The target was a DUF7668 domain-containing protein from Gammaproteobacteria. Its binding site spanned a stretch of sheet, the neighboring helices and the end of the chain, and mixed hydrophobic side chains with many acidic ones.

Target sequence: METNSVIKNREAELPIPSKWRSTIAKIVDALVAKDYVLRSVVPNSELRSPDVASQMRSYIEDYGEKLISLSEKCWDSSVYIWQGKDWLALVDLSTDKEEVSDLVMQLSISELEADFKFTVEMVYVP

The starting design, a 63-residue minibinder, was: RRYSEGERLLYAALGKALFGIEEAARRGDEAAIAEVLSQFSPEELEQLREFYEEQQEFYRRRR

In silico complex, binder last:
Amino acid sequence: METNSVIKNREAELPIPSKWRSTIAKIVDALVAKDYVLRSVVPNSELRSPDVASQMRSYIEDYGEKLISLSEKCWDSSVYIWQGKDWLALVDLSTDKEEVSDLVMQLSISELEADFKFTVEMVYVP
Amino acid sequence: RRYSEGERLLYAALGKALFGIEEAARRGDEAAIAEVLSQFSPEELEQLREFYEEQQEFYRRRR
Repeated sequence: METNSVIKNREAELPIPSKWRSTIAKIVDALVAKDYVLRSVVPNSELRSPDVASQMRSYIEDYGEKLISLSEKCWDSSVYIWQGKDWLALVDLSTDKEEVSDLVMQLSISELEADFKFTVEMVYVP
Repeated sequence: RRYSEGERLLYAALGKALFGIEEAARRGDEAAIAEVLSQFSPEELEQLREFYEEQQEFYRRRR
């Protein structure tokens, strides 16, 4: 039986919950379109600060490969974990040359009354 | 890939600190920089420096 619950366990890195995947994919697709400020309306999402847009542009474009929509393997390798107040999600990104690249998008996710808020923090190579 | 259990969290924490310092530096907020740095032991500051140097080397090679 598949569970849709989002787990609050500080000691478990878990696969990204199915209920977050649509929003995360839309954020990634905005980055694929080079919309680093997220001008496209992705529900319940935002950048942590204006500087995040330039940080992501630099790390993505200097990587030298074309970012593409998330592959299924990226969902298999990506994780989330409870941080005590919100969740941290680490999403591996796909490029035209690498199904799972070295680029990681980091998100903070917090609870809203009936949904979740997704805050994009950075893209980097660990 | 060199991800072991716990390494992702370490890199996320180091990245958050590094990029937070860079944001504070761009706006000239020395107090914010000092506050972030004061939260780390000397060992943790060395890890942060190594992480920064690895980022710079990785991107230098890809230019």

The binder's first helix lay across the target's strands, from Val79 and Ile81 to Met122 and Tyr124, and reached toward target Asp51. Its third helix met target Tyr59, Tyr63, Val125 and Pro126. All structures and effects on binding are a prediction model's presumably reasonable guesses, not measurements. Each variant was built on and compared with the baseline, the best design up to that point.

The first variant changed glutamate 23 to valine in the binder's first helix. The glutamate had hydrogen-bonded to target Ser49 while pressing against the like-charged Asp51. Predicted binding was much stronger, and this became the baseline. Val23 kept the contact with Asp51, so removing the repulsion probably outweighed losing both the hydrogen bond and a salt bridge from binder Lys16 to target Glu121.

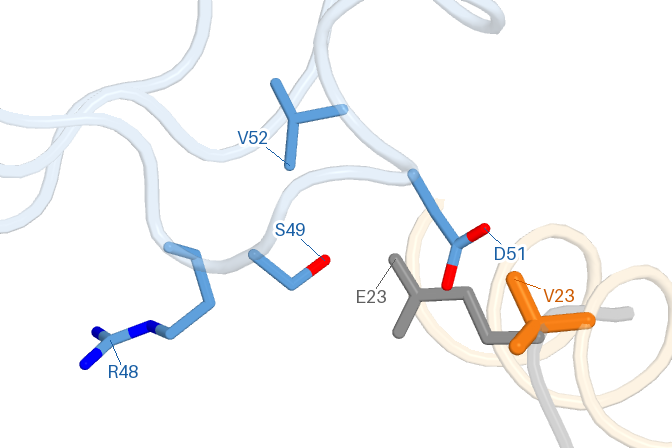
Glutamate 23 to valine near target Ser49 and Asp51, with the old side chain gray, the new one orange and target residues blue. The close-ups each come from a single predicted structure, whose polar contacts are dashed; only those that persist from model to model count as bonds in the text.

Glycine 15 to phenylalanine was paired with arginine 62 to phenylalanine. Gly15, in the first helix, had only grazed target Met122. Arg62, in the third, had rested against target Tyr63, hydrogen-bonded to its backbone and formed a salt bridge with Glu65. The calculation strongly disfavored the pair. Phe15 reached target Met122, Tyr124 and Pro126, but Phe62 found no stable partner, and binder Phe51 and Gln55 lost their hold on the target's tail. Crowding at 15, the missing arginine or both could have been responsible.

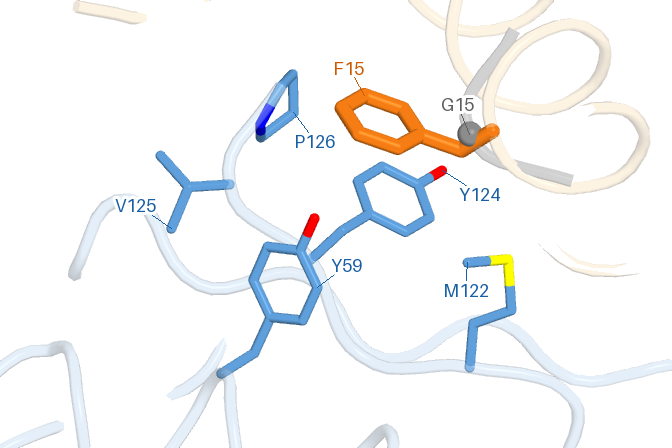
Glycine 15 to phenylalanine beside target Met122, Tyr124 and Pro126.

Next came arginine 2 to phenylalanine and arginine 27 to isoleucine. Arg2, in the opening loop, had no lasting target contact, while Arg27, in the first helix, had paired with target Asp51. Predicted binding was essentially unchanged, and neither mutation was kept. Both new residues stayed clear of the target, while binder Arg1 picked up target Pro126. The lost salt bridge may have been dispensable because binder Arg26 still supplied one.

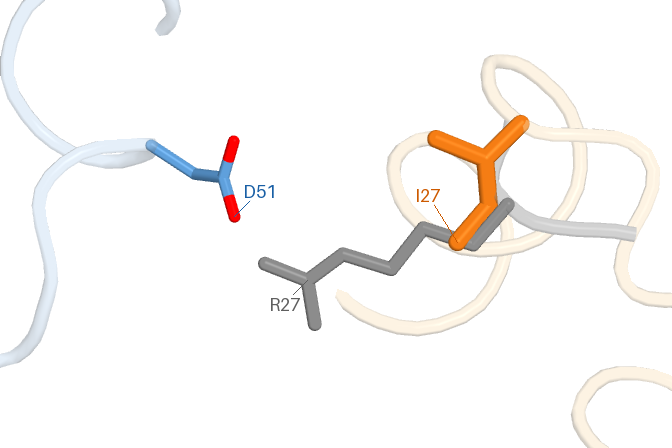
Arginine 27 to isoleucine near target Asp51.

Another variant combined arginine 26 to histidine with arginine 62 to tyrosine. These arginines had formed salt bridges with target Asp51 and Glu65, respectively. It was predicted to bind far more weakly. His26 made no consistent contact, and Tyr62 lay against target Tyr63 and Gly64 without the arginine's polar bonds. Giving up positive charge at both acidic patches was the likely cost.

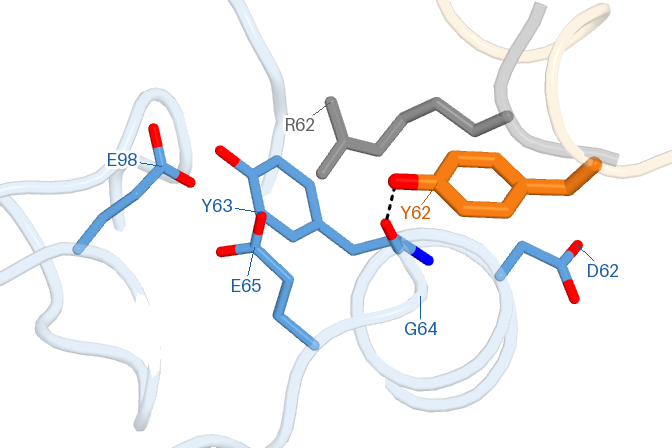
Arginine 62 to tyrosine beside target Tyr63, Gly64 and Glu65.

Alanine 12 to glutamate was tried with arginine 62 to glutamate. Ala12, in the first helix, had lightly touched target Leu88, Leu90, Gln106 and Tyr124, and Arg62 had held Tyr63 and Glu65. This variant was heavily disfavored by the calculation. The binder could not be placed reliably, leaving no new contacts to interpret. A carboxylate against the leucines, or one facing Glu65, would plausibly be unwelcome.

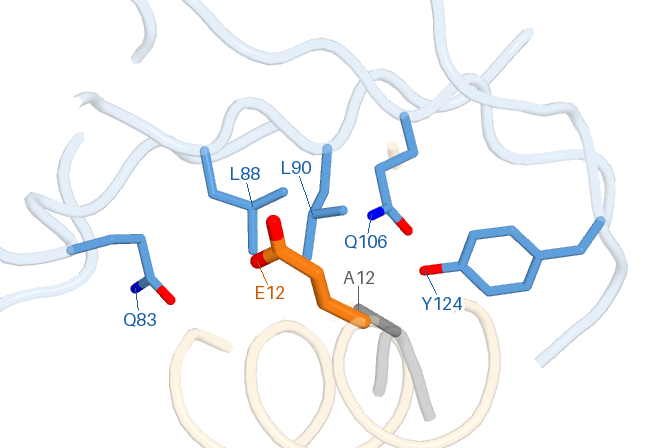
Alanine 12 to glutamate, laid onto the earlier design's pose, near target Leu88, Leu90, Gln106 and Tyr124.

In the third helix, glutamine 55 to leucine accompanied arginine 62 to aspartate. Gln55 had hydrogen-bonded to the backbone of target Val125, and Arg62 to that of Tyr63, alongside its salt bridge. Predicted binding was weaker. Leu55 settled against target Tyr59 and Val125, while Asp62 had no regular partner. The added hydrophobic contact apparently did not replace the lost polar bonds.

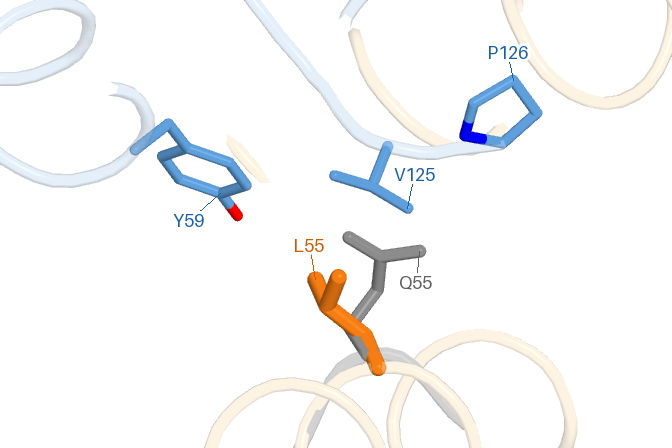
Glutamine 55 to leucine beside target Tyr59, Val125 and Pro126.

Tyrosine 11 to methionine and phenylalanine 19 to methionine both lay in the first helix. Tyr11 had leaned on target Pro126, and Phe19 had sat among target Asp51, Val52, Gln55 and Met122. Together they were predicted to diminish binding sharply. No dependable arrangement of the complex emerged. Flexible methionines may have been poor substitutes for flat, rigid rings, though either could have caused the loss.

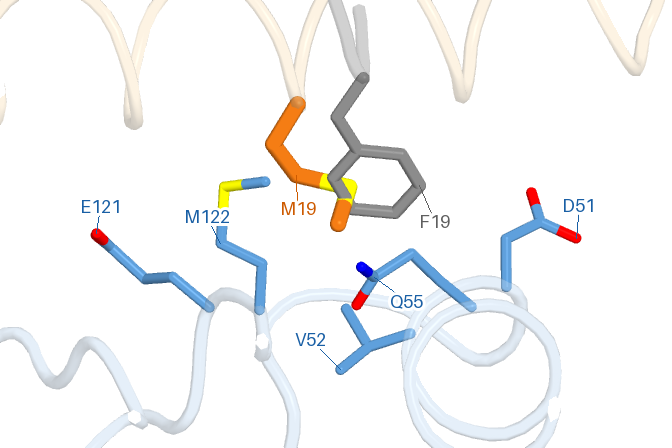
Phenylalanine 19 to methionine among target Asp51, Val52, Gln55 and Met122.

Leucine 9 to arginine was combined with phenylalanine 51 to valine. Leu9, in the first helix, had touched target Ile81, and Phe51, in the third, had covered target Pro126. The variant was predicted to bind more weakly. Arg9 still met Ile81 and added a hydrogen bond to the backbone of target Arg10, but Val51 fell out of contact. Uncovering the proline was one plausible cause, and placing a charge beside Ile81 another.

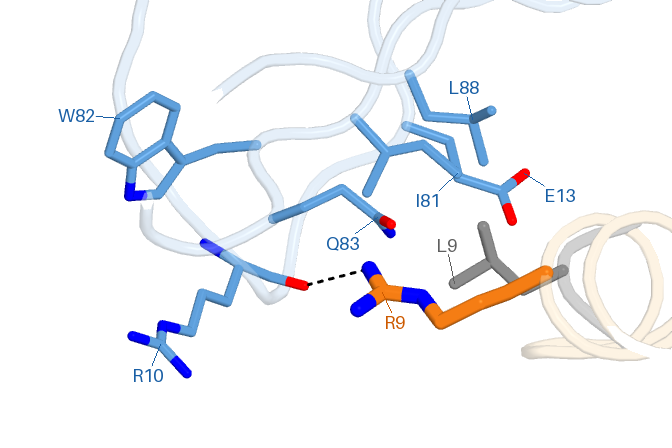
Leucine 9 to arginine near target Arg10 and Ile81.

The next pair was phenylalanine 19 to tyrosine and tyrosine 59 to histidine. Phe19 had occupied the patch around target Val52 and Met122. Binder Tyr59, in the third helix, had contacted target Tyr59, Asp62, Tyr63 and Val125, and hydrogen-bonded to the backbone of target Tyr59. Predicted binding was much weaker, and the binder's position became uncertain. Both mutations added polarity at largely hydrophobic contacts, which may have been the problem.

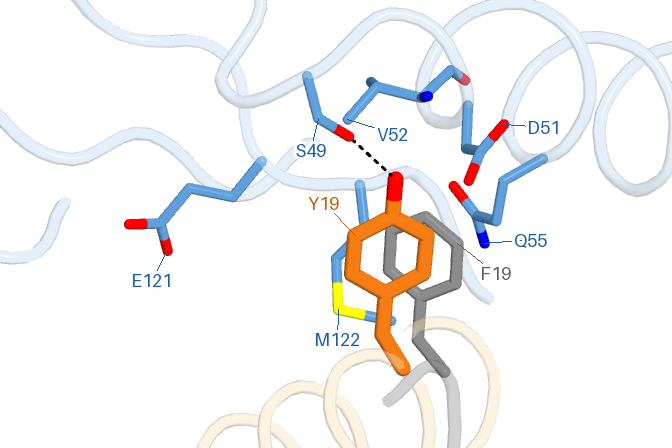
Phenylalanine 19 to tyrosine among target Asp51, Val52, Gln55 and Met122.

Lysine 16 to glutamine went with phenylalanine 51 to tyrosine. In the baseline, Lys16 of the first helix only brushed target Gln106, Glu121 and Met122, while Phe51 covered Pro126. The calculation favored this variant, and both mutations were carried forward. Gln16 hydrogen-bonded to target Glu121 and lay against Met122. Tyr51 kept the proline contact and added a hydrogen bond to the backbone of Val125, and binder Glu22 gained one to target Tyr59. Either mutation could have helped by supplying a well-placed polar group.

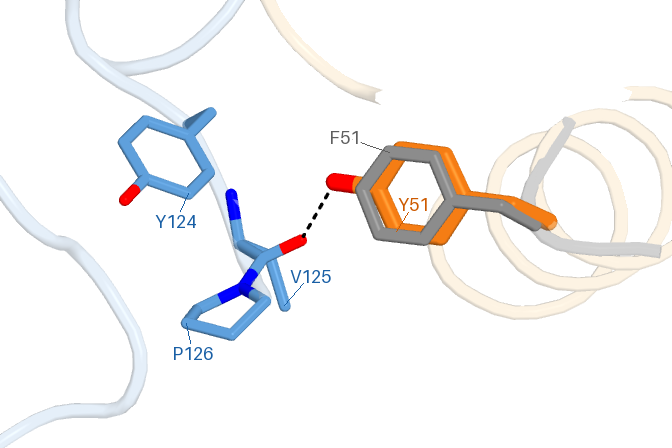
Phenylalanine 51 to tyrosine beside target Val125 and Pro126.

Glutamine 55 to asparagine shortened the binder side chain that hydrogen-bonded to the backbone of target Val125. Predicted binding hardly moved, and the baseline retained glutamine. Asn55 made the same bond, although the one from binder Glu22 to target Tyr59 disappeared. The amide seemed to matter more than the length of the side chain.

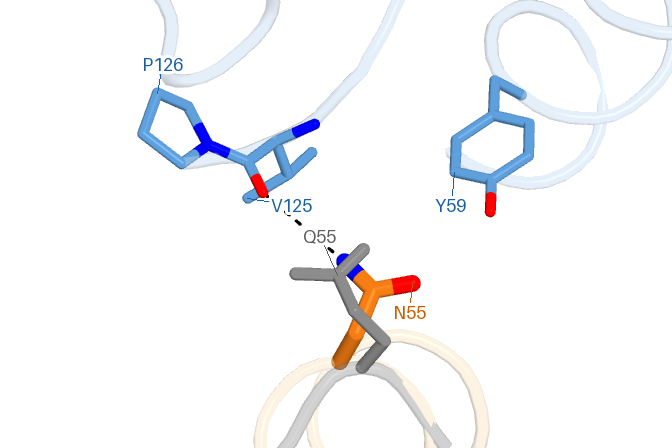
Glutamine 55 to asparagine near target Tyr59, Val125 and Pro126.

Arginine 8 to proline was tested with phenylalanine 40 to leucine. Arg8, in the first helix, had lain across target Val79 and Leu90 and formed a salt bridge with Glu13, whereas Phe40 sat in a loop without a steady target partner. The pair was predicted to diminish binding greatly. Pro8 touched only Glu13, and Leu40 remained off the interface. Losing the arginine's contacts and putting proline in a helix seemed the likelier causes, though an effect of Leu40 on the fold could not be excluded.

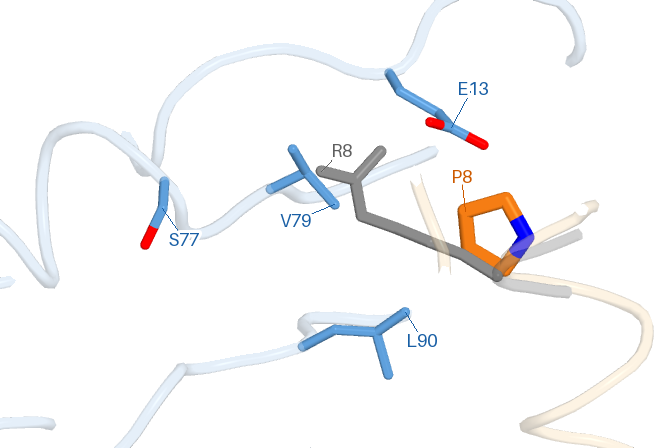
Arginine 8 to proline near target Glu13, Val79 and Leu90.

Tyrosine 3 to alanine was joined by glycine 15 to alanine. Tyr3, in the opening loop, had rested on target Pro126, and Gly15 had skimmed Met122. The calculation showed no clear preference, so the baseline stood. Ala3 lost the proline, while Ala15 fitted against target Met122 and Tyr124. A gain and a loss may have canceled, or both may have been minor.

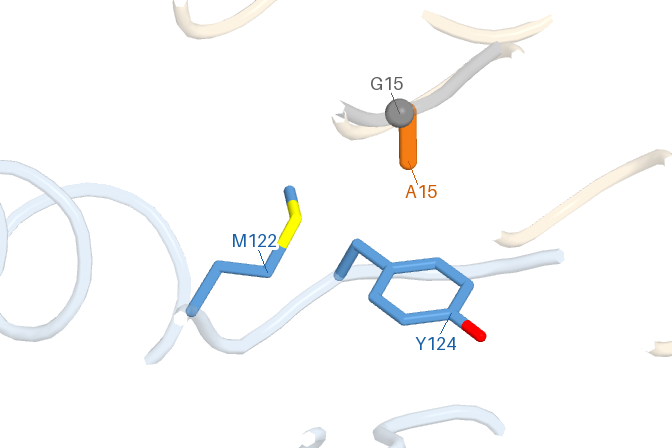
Glycine 15 to alanine beside target Met122 and Tyr124.

Glycine 15 to alanine was then paired with tyrosine 59 to phenylalanine. Gly15 had scarcely reached target Met122, and binder Tyr59 had sat among target Tyr59, Asp62, Tyr63 and Val125, with a hydrogen bond to the backbone of the first. This variant was predicted to bind more tightly and became the baseline. Ala15 again met Met122 and Tyr124, and Phe59 stayed against target Tyr59, Asp62 and Val125 without the hydrogen bond. The methyl may have filled a small gap and steadied the helix, and the hydroxyl may have been unnecessary, but neither mutation was tested alone.

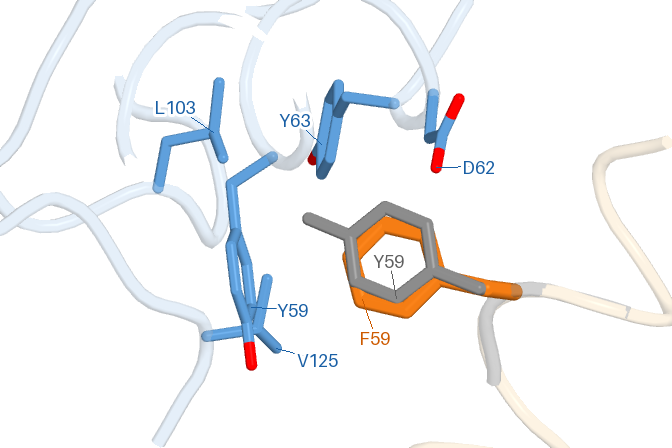
Tyrosine 59 to phenylalanine among target Tyr59, Asp62, Tyr63 and Val125.

Phenylalanine 59 to valine replaced the ring that lay against target Tyr59, Asp62 and Val125. On its own, it was disfavored by the calculation and was not kept. Val59 made only a glancing contact with Asp62, suggesting that a short hydrophobic side chain could not span this surface.

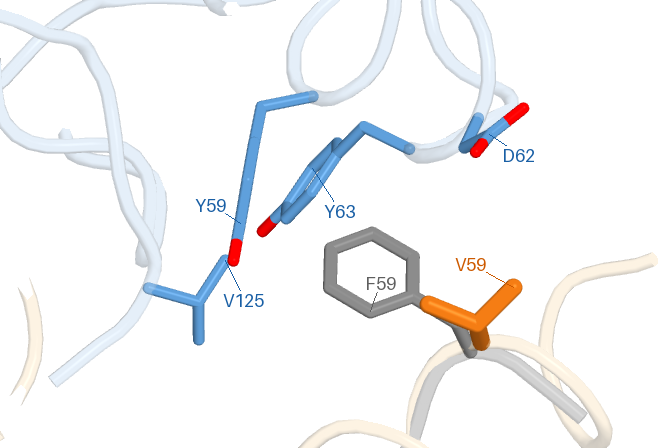
Phenylalanine 59 to valine near target Tyr59, Asp62 and Val125.

Phenylalanine 19 to alanine was combined with glutamine 55 to valine. Phe19 had contacted target Asp51, Val52, Gln55 and Met122, and the binder's Gln55 had bonded to the backbone of target Val125. Predicted binding was weaker. Ala19 just reached target Gln55 and Met122, Val55 touched Val125 without a hydrogen bond, and binder Arg26 lost its salt bridge to Asp51. The vacated space and the missing polar bonds probably shared the blame.

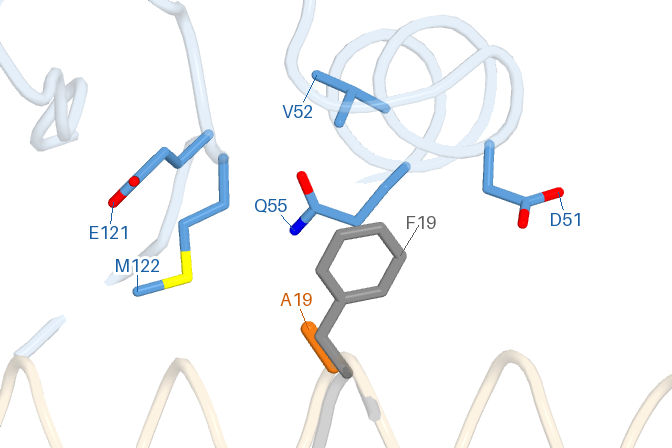
Phenylalanine 19 to alanine among target Asp51, Val52, Gln55 and Met122.

The best design overall carried glycine 15 to alanine, lysine 16 to glutamine, glutamate 23 to valine, phenylalanine 51 to tyrosine and tyrosine 59 to phenylalanine. It was predicted to bind far more tightly than the start, with a confidently modelled interface in which Gln16 now hydrogen-bonded to target Gln106.

Final sequence: RRYSEGERLLYAALAQALFGIEVAARRGDEAAIAEVLSQFSPEELEQLREYYEEQQEFFRRRR

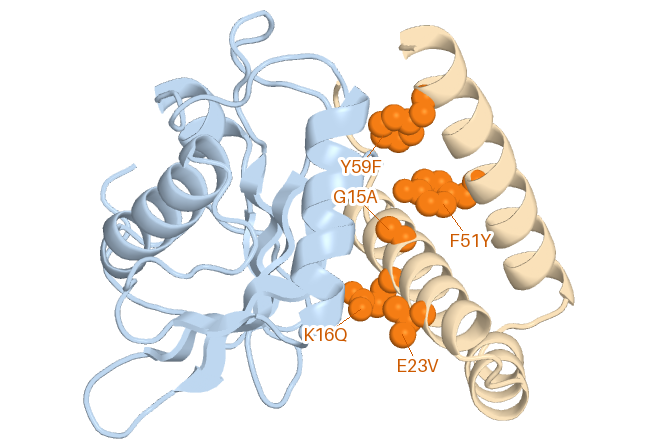
The whole final complex, with the target pale blue, the binder pale orange and side chains that differ from the start as orange spheres.

Against this target, the predictions favored uncharged valine over glutamate at binder position 23, next to target Asp51, and a large ring at 59, against target Tyr59 and Val125. Those were the clearest lessons, since single mutations showed them. At 55, either amide served to bond with the backbone of target Val125.

The remaining preferences came from paired mutations and were less certain. They pointed to phenylalanine at binder position 19, against target Val52 and Met122, and small side chains at 12 and 15, over the sheet. They also favored glutamine at 16 and aromatic rings at 11 and 51 around target Pro126, with tyrosine at 51 able to reach the backbone of Val125. Arginines at 8, 26 and 62 suited target Glu13, Asp51 and Glu65, and every variant that replaced one was disfavored. The predictions argued against acids facing those carboxylates, charge or bulk where the first helix hugged the sheet, proline within that helix, and shrinking the central aromatic side chains.